# Tuning an antibody Fv against a DUF771 protein

The starting design was an antibody Fv modelled against two helical stretches and a loop of a DUF771 domain-containing protein from Bacilli. Nothing here was measured: all structures and binding effects are computational predictions. Residues are numbered sequentially along each chain, not by an antibody scheme.

Target: MQRFAIEVQVPIPEDKVLLSRADFEELKGKELSGVYWSMKDLEARTNKKSEWIKENILYPSEFKGILDVENGGFVYYPKVKGEKWVFHAQKMADFLDEYFHQIFNN

Starting design: VH: EVQLQQSGPELVRPGASMKISCKASGYSSSYKLLNWVKQSHGKNLEWIGLIVAFLGVISYNQKFKGKATLTVDKSSSTAYMELLSLTSEDSAVYYCARIDFLVKKKLFYYYWGQGTTLTVSS VL: QAVVTQESALTTSPGETVTLTCRSSTGAVTDDYHANWVQEKPDHLFTGLIGGTSNRTPGVPARFSGSLIGDKAALTITGAQTEDEAIYFCALHHEVFLVFGGGTKLTVL

Backbone model:
């Protein structure tokens, strides 16, 4: 029984790029420009549950003062039952990096 | 020890603009909450606004929108307040004030600059 | 617009205990207002004394203490000294908005 290996050229459209799945997921995870996070996204990013995030980050009045969009911040605080949290992903990431000490100081 | 060093006193003409600088000196140069305050003749204190440099958060007292512009030069860690279209009503002492806080310990420390006297004269 | 009210003037003597108060037009002063107290000495010399209601700034003498008393913030000077003669401002946070009282002139005879 004979077998042949055939190499086929598949053109890549000019507006497309080939990436490995691992590279694509890495780039996607690092790009935060124009991205909004949900509470689930923030849980994944911090490895903390929503209750902990609310009590230690979102509800402390000193953080709320700078986070709340009503004060010029970048977090939408739900006002009515059923509304969802919305976070500006890049600014929230910058906040978590800069305020780690203030969040976790015993 | 935290010290806030402001630029020196200014004498300016009506209609001009001017910038006041505020720079932390001493031990720490890290990220801070910075307030700006006006002390009018007769000792009244008014909050002008707040800047949080590394987050791009700026909040103004509505009374000072269009009058004051807050910025930070991150490379030099120097904050600025620009006052526009100056009139005699803008003659005052201006302060920068830094807040350091630890949320879980509920610690708040306020550090004040030495003040910058602005005189607007015709 | 919130209004923060302080006594306009108080007189005490060296060694006495004096309490300055800070009231808000919006209701009782709570810890969320992070009441702070600033001392002004002649020629616009400002020194932060208390922040977060009761936290003494490092280097401030122990005779200065902050608290909530009833519906007001309070600054207590236990054993006043002649050098404590100054104007004392209270400020309250309404989130980011900082509202100052009119100041209390403390005279120490």
């Amino acid at each position: 029984m004979q077998r042949f290996a055939i190499e086929v050229q598949v053109p890549i459209p000019e507006d497309k790029v080939l990436l490995s799945r691992a590279d694509f997921e890495e780039l996607k995870g690092k790009e935060l420009s124009g991205v909004y996070w949900s509470m689930k996204d923030l849980e994944a990013r911090t490895n903390k549950k929503s209750e902990w995030i609310k009590e230690n980050i979102l509800y402390p009045s000193e953080f709320k003062g700078i986070l709340d969009v009503e004060n010029g911040g970048f977090v939408y605080y739900p006002k009515v039952k059923g509304e969802k949290w919305v976070f500006h992903a890049q600014k929230m990431a910058d906040f978590l990096d800069e305020y780690f000490h203030q969040i976790f100081n015993n | 020890e935290v010290q806030l060093q402001q630029s020196g006193p200014e004498l300016v003409r009506p209609g001009a603009s001017m910038k006041i600088s505020c720079k932390a000196s001493g031990y720490s140069s890290s990220y801070k909450l910075l307030n700006w305050v006006k002390q009018s003749h007769g000792k009244n204190l008014e909050w002008i606004g707040l800047i949080v440099a590394f987050l791009g958060v700026i909040s103004y007292n509505q009374k000072f929108k269009g009058k004051a512009t807050l910025t930070v030069d991150k490379s030099s860690s120097t904050a600025y307040m620009e006052l526009l279209s100056l009139t005699s009503e803008d003659s005052a002492v201006y302060y920068c004030a830094r807040i350091d806080f630890l949320v879980k310990k509920k610690l708040f420390y306020y550090y004040w600059g030495q003040g910058t006297t602005l005189t607007v004269s015709s | 617009q919130a209004v923060v009210t302080q006594e306009s003037a108080l007189t005490t003597s060296p060694g006495e205990t004096v309490t300055l108060t800070c009231r808000s037009s919006t209701g009782a002063v709570t810890d969320d207002y992070h009441a702070n107290w600033v001392q002004e000495k002649p020629d616009h010399l400002f020194t932060g004394l208390i922040g977060g209601t009761s936290n003494r700034t490092p280097g401030v003498p122990a005779r200065f203490s902050g608290s909530l008393i009833g519906d007001k913030a309070a600054l207590t000077i236990t054993g006043a000294q002649t050098e404590d003669e100054a104007i004392y401002f209270c400020a309250l946070h309404h989130e980011v908005f900082l509202v100052f009282g009119g100041g209390t002139k403390l005279t120490v005879l």

In heavy-chain CDR-H2, L55 lay against target F74, D94 and F95, with V57 beside it on target G73 and F74. In CDR-H3, F101, V103 and F108 gathered around target E62, the first two also reaching target F63. Light-chain H34 and E95 added polar contacts. Each new design was made from, and compared with, the best one so far, called the template.

## CDR-H2 and the residues around target E62

Heavy-chain V57L was predicted to weaken binding. Valine had fitted against target G73 and F74, whereas the leucine design could not be placed reliably. The spot may have little room for a longer side chain.

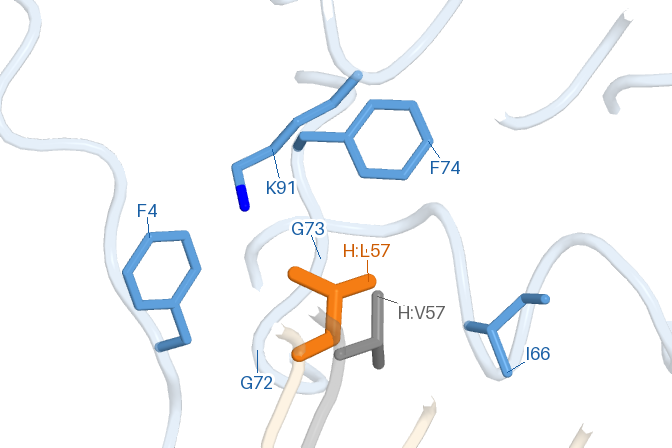
Heavy-chain V57L near target G73 and F74, with the old side chain in gray, the new one in orange and target residues in blue. Each close-up shows one of several predicted models, with close polar atoms joined by dashes; the text follows the consensus of the predictions, so the two can differ.

Pairing heavy-chain F108K with light-chain H34S left predicted binding about the same. Both original rings had rested on target E62, and the histidine had hydrogen-bonded to target S61. Neither replacement held a contact, which suggests that these interactions were dispensable or that their loss was offset.

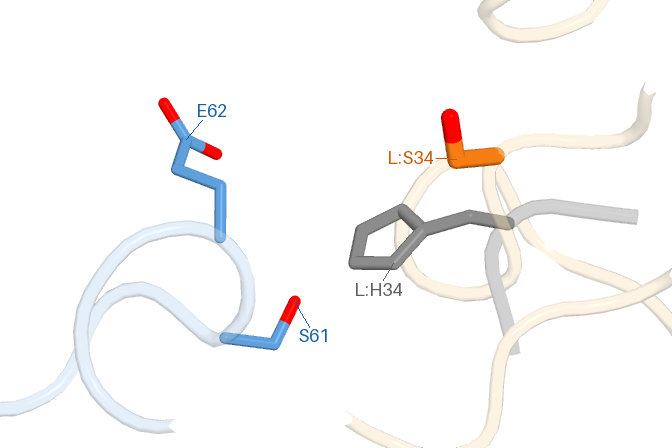
Light-chain H34S beside target S61 and E62.

The heavy-chain L55K/V103P design was expected to be a much weaker binder. It put a charge where leucine had met target F74 and F95, and a rigid proline where valine had met target P60, E62 and F63. No dependable pose emerged, and this design alone could not separate the two effects.

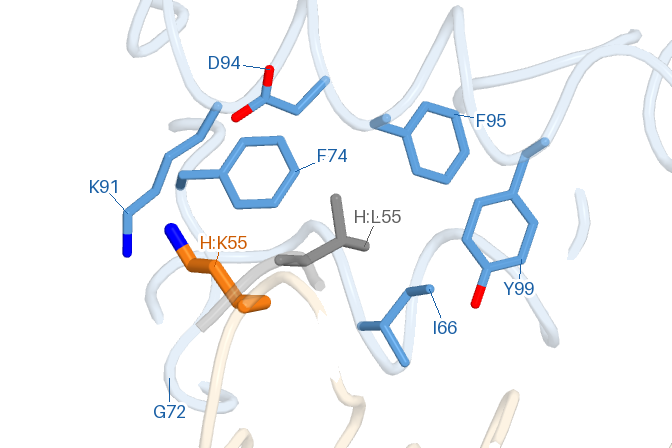
Heavy-chain L55K, overlaid on the template's pose, near target F74, D94 and F95.

Heavy-chain S59T/V103P made little difference to predicted binding. Threonine kept serine's hydrogen bond to the backbone of target N71 and added packing there, while proline settled against target F63 and Y99. Since proline was tolerated here, lysine became the likelier cause of the previous loss.

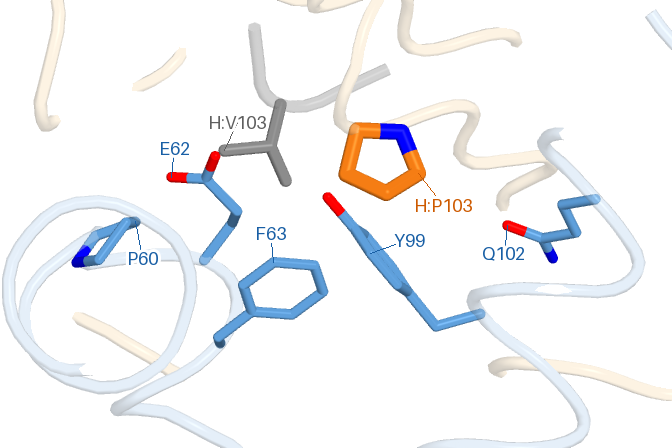
Heavy-chain V103P among target P60, E62, F63 and Y99.

## The light-chain edge and the hydrophobic contacts

Together, heavy-chain F101T and light-chain E95H were predicted to weaken binding. The phenylalanine had spanned target E62, F63 and Y99, and the glutamate had formed a salt bridge with target K64 and a hydrogen bond with target N71. The new pose was uncertain; losing the ring, the negative charge or both could have been responsible.

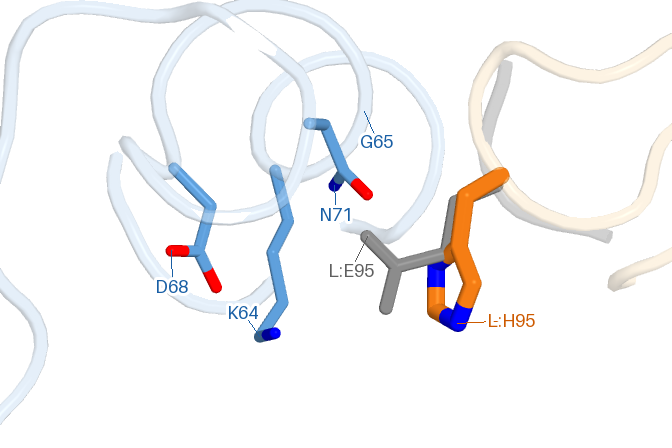
Light-chain E95H near target K64, D68 and N71.

Light-chain D32L was expected to give a weaker binder. The aspartate had only grazed target S61, and the leucine design had no reliable pose, so the contacts did not explain the result.

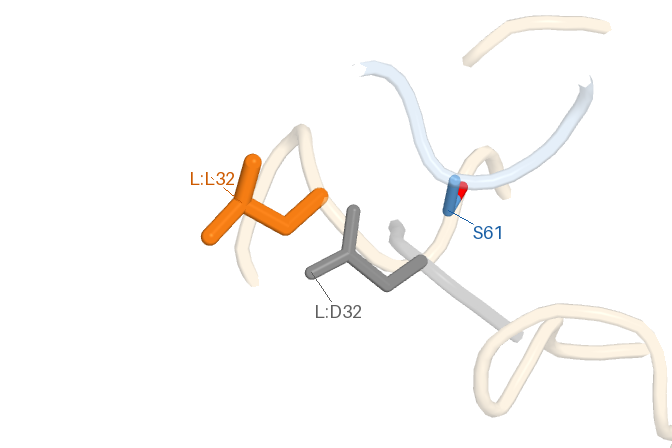
Light-chain D32L beside target S61.

Heavy-chain L55R was predicted to weaken binding sharply. Leucine's packing against target F74, D94 and F95 gave way to a complex that could not be modelled with confidence. Despite the nearby aspartate, this partly aromatic patch seemed to need a hydrophobic partner, consistent with the earlier lysine result.

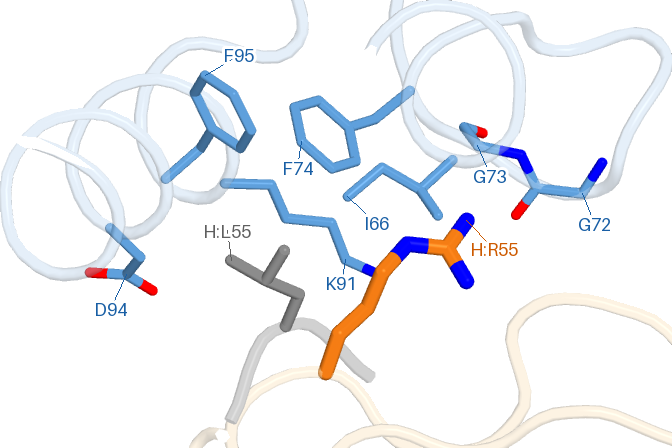
Heavy-chain L55R, overlaid on the template's pose, near target F74, K91, D94 and F95.

## CDR-H3 and its neighbours along the target helices

With heavy-chain F108R, the design was expected to be a stronger binder, and it became the template. Phenylalanine had packed against target E62, which arginine only brushed. Elsewhere, heavy-chain K104 gained contact with target N106, while some packing on target F74, E98 and Y99 disappeared. Attraction to the glutamate's negative charge is a plausible reason for the gain, though these contacts did not establish it.

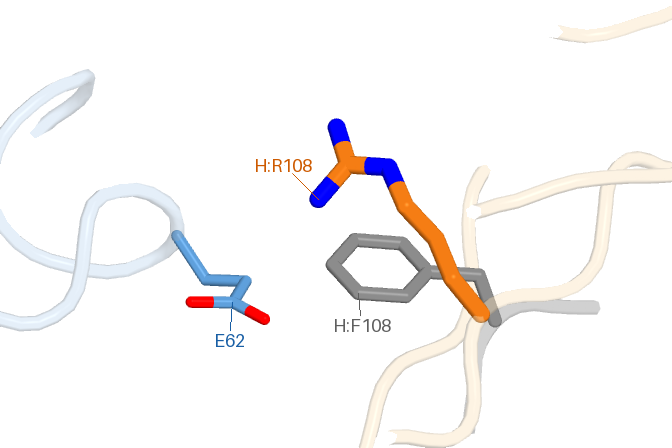
Heavy-chain F108R beside target E62.

Heavy-chain L102W was predicted to weaken binding. In the new template, leucine had touched target N105; tryptophan lay on target E62 and Y99 instead. Heavy-chain F54 gained contacts, but heavy-chain Y31 and L55 lost target Y99, and heavy-chain F101 lost target F63. The bulky ring may have displaced its neighbours.

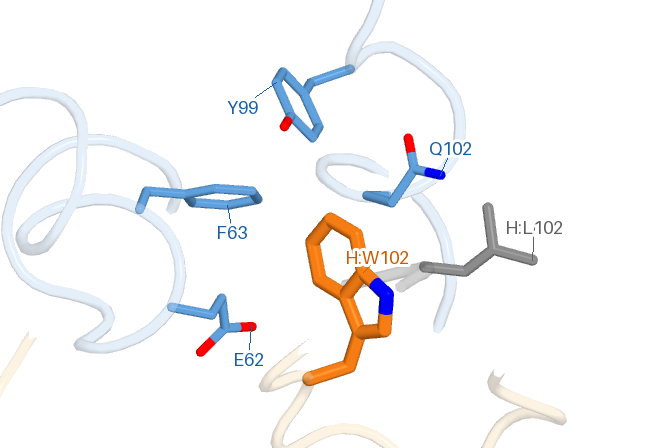
Heavy-chain L102W near target E62, F63 and Y99, with the template overlaid on the new pose.

Heavy-chain Y31N/V103H was predicted to strengthen binding, and both mutations were carried forward. Asparagine gave up tyrosine's contact with target Y99. Histidine kept valine's packing on target P60 and F63, hydrogen-bonded to target E62, and reached target Q102 through packing and a backbone hydrogen bond. A polar ring suits such a mixed surface, but neither mutation was tested alone.

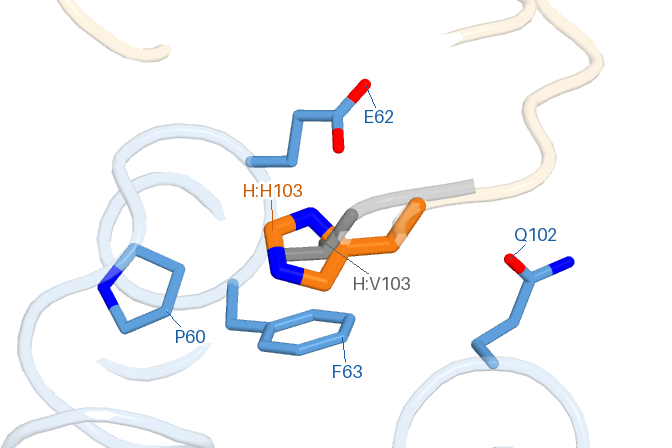
Heavy-chain V103H among target P60, E62, F63 and Q102.

The heavy-chain V57A/F101L design was expected to be a far weaker binder. It trimmed the side chain on target G73 and F74 and removed the ring on target E62, F63 and Q102, leaving no trustworthy pose. Both replacements were still hydrophobic, so size and shape probably mattered at one or both sites.

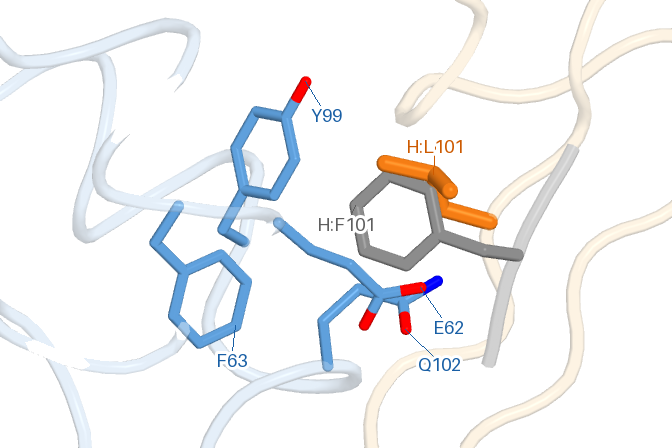
Heavy-chain F101L, overlaid on the template's pose, near target E62, F63, Y99 and Q102.

Combining the heavy-chain reversion H103V with light-chain Y33H left predicted binding essentially unchanged. Valine lost histidine's hydrogen bonds but still covered target P60, E62 and F63, and light-chain position 33 made no lasting contact either way. A salt bridge that heavy-chain R108 had by now formed with target E62 vanished, while heavy-chain V57 and L102 gained packing. Histidine thus looked replaceable, although the template kept it.

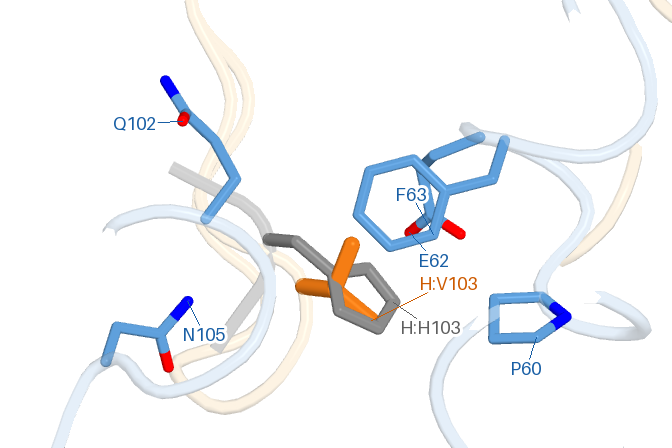
Heavy-chain H103V near target P60, E62, F63 and Q102.

Heavy-chain H103N/K104L was predicted to weaken binding. Asparagine merely skimmed target Q102, abandoning target P60, E62 and F63, and leucine lost lysine's contacts with target I103 and N105. Heavy-chain L102 moved onto target F63 as heavy-chain F101 left it, suggesting a less favorable arrangement of the whole loop.

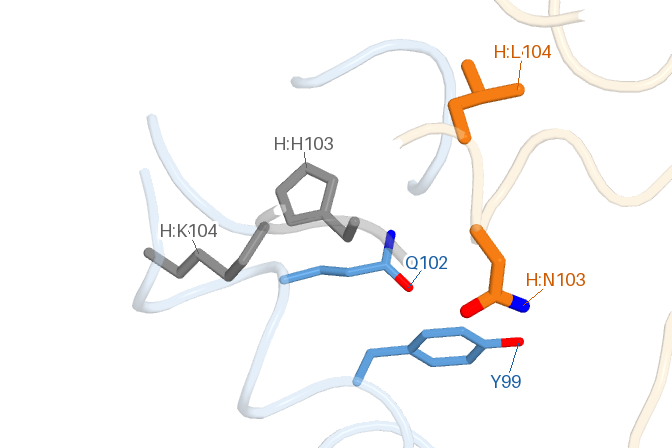
Heavy-chain H103N/K104L near target Y99 and Q102, with the template overlaid on the new pose.

## CDR-H1, CDR-H3 and the interface rim

Heavy-chain S30T/L102N was expected to make a stronger binder, and this design became the template. Where serine had made no stable contact, threonine packed against target E98 and hydrogen-bonded to it. Asparagine rested on target Q102, which leucine had scarcely reached. Both new side chains suited their polar partners, so either could have contributed.

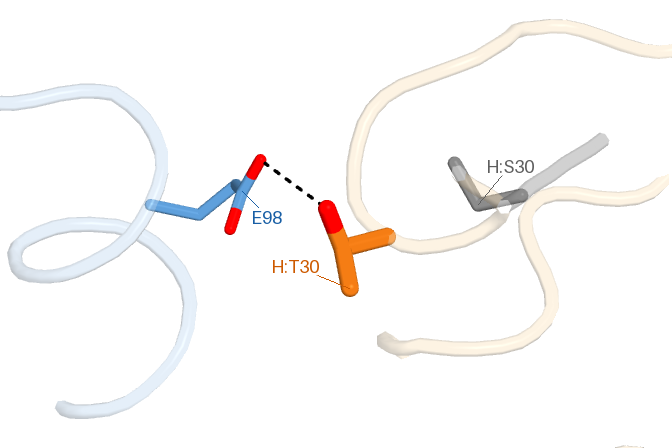
Heavy-chain S30T beside target E98, with the preceding template overlaid on the new pose.

Heavy-chain H103V with light-chain H94K was predicted to bind about as well as the template and was not kept. Valine retained packing on target F63 and the backbone hydrogen bond to target Q102, while neither residue at light-chain position 94 engaged the target steadily. Heavy-chain T30 lost its hold on target E98, hinting that this contact was not essential.

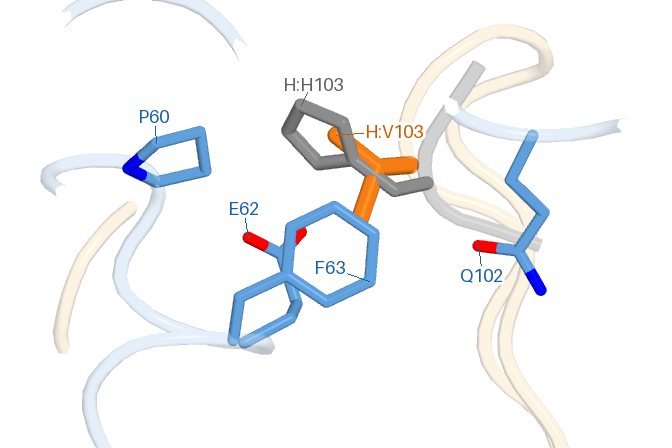
Heavy-chain H103V among target P60, E62, F63 and Q102.

Heavy-chain A53G with light-chain F97Y had no clear effect on predicted binding, so the template stood. Neither position made a persistent target contact before or after. Heavy-chain L33 and F101 picked up packing on target I66 without evident benefit.

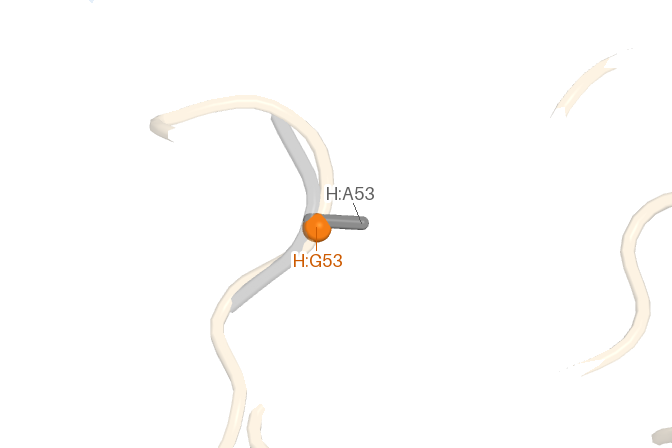
Heavy-chain A53G, with no target residue close enough to be drawn.

## The whole interface

The best design carried heavy-chain S30T/Y31N/L102N/V103H/F108R and an unchanged light chain. It was expected to be a much stronger binder than the starting design, although its interface was modelled with only moderate confidence.

Final design: VH: EVQLQQSGPELVRPGASMKISCKASGYSSTNKLLNWVKQSHGKNLEWIGLIVAFLGVISYNQKFKGKATLTVDKSSSTAYMELLSLTSEDSAVYYCARIDFNHKKKLRYYYWGQGTTLTVSS VL: QAVVTQESALTTSPGETVTLTCRSSTGAVTDDYHANWVQEKPDHLFTGLIGGTSNRTPGVPARFSGSLIGDKAALTITGAQTEDEAIYFCALHHEVFLVFGGGTKLTVL

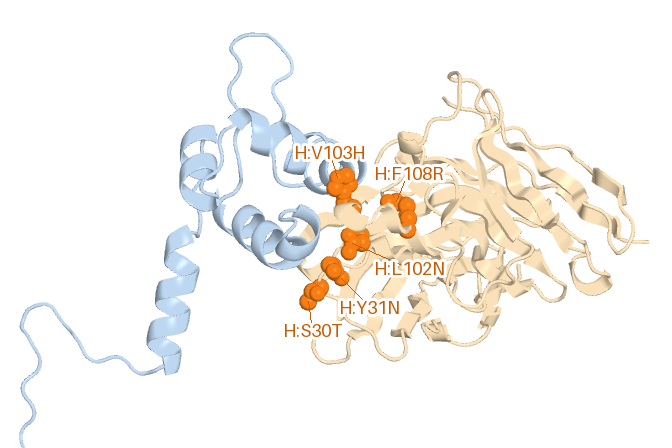
The final complex, with the target in pale blue, the binder in pale orange and side chains that differ from the start as orange spheres.

The predictions favored closely fitted hydrophobic anchors: heavy-chain L55 on target F74 and F95, a compact heavy-chain V57 on target G73 and F74, and probably the ring of heavy-chain F101 on target F63 and Y99, though it was never mutated alone. Heavy-chain position 103 accepted histidine, valine or proline, all of which kept contact with target F63.

Around these anchors, the predictions favored polar partners. Heavy-chain R108, which ended in a salt bridge with target E62, was the only gain traced to a single mutation. Heavy-chain T30 and N102 helped as a pair, facing target E98 and Q102. Serine or threonine at heavy-chain position 59 bonded to the backbone of target N71, and light-chain E95 matched the charge of target K64.

The changes to avoid, by these predictions, were a positive charge at heavy-chain position 55, extra bulk at heavy-chain positions 57 and 102, and leucine in place of light-chain D32. Paired mutations that shrank heavy-chain F101, or pulled heavy-chain positions 103 and 104 off the target, were also disfavored.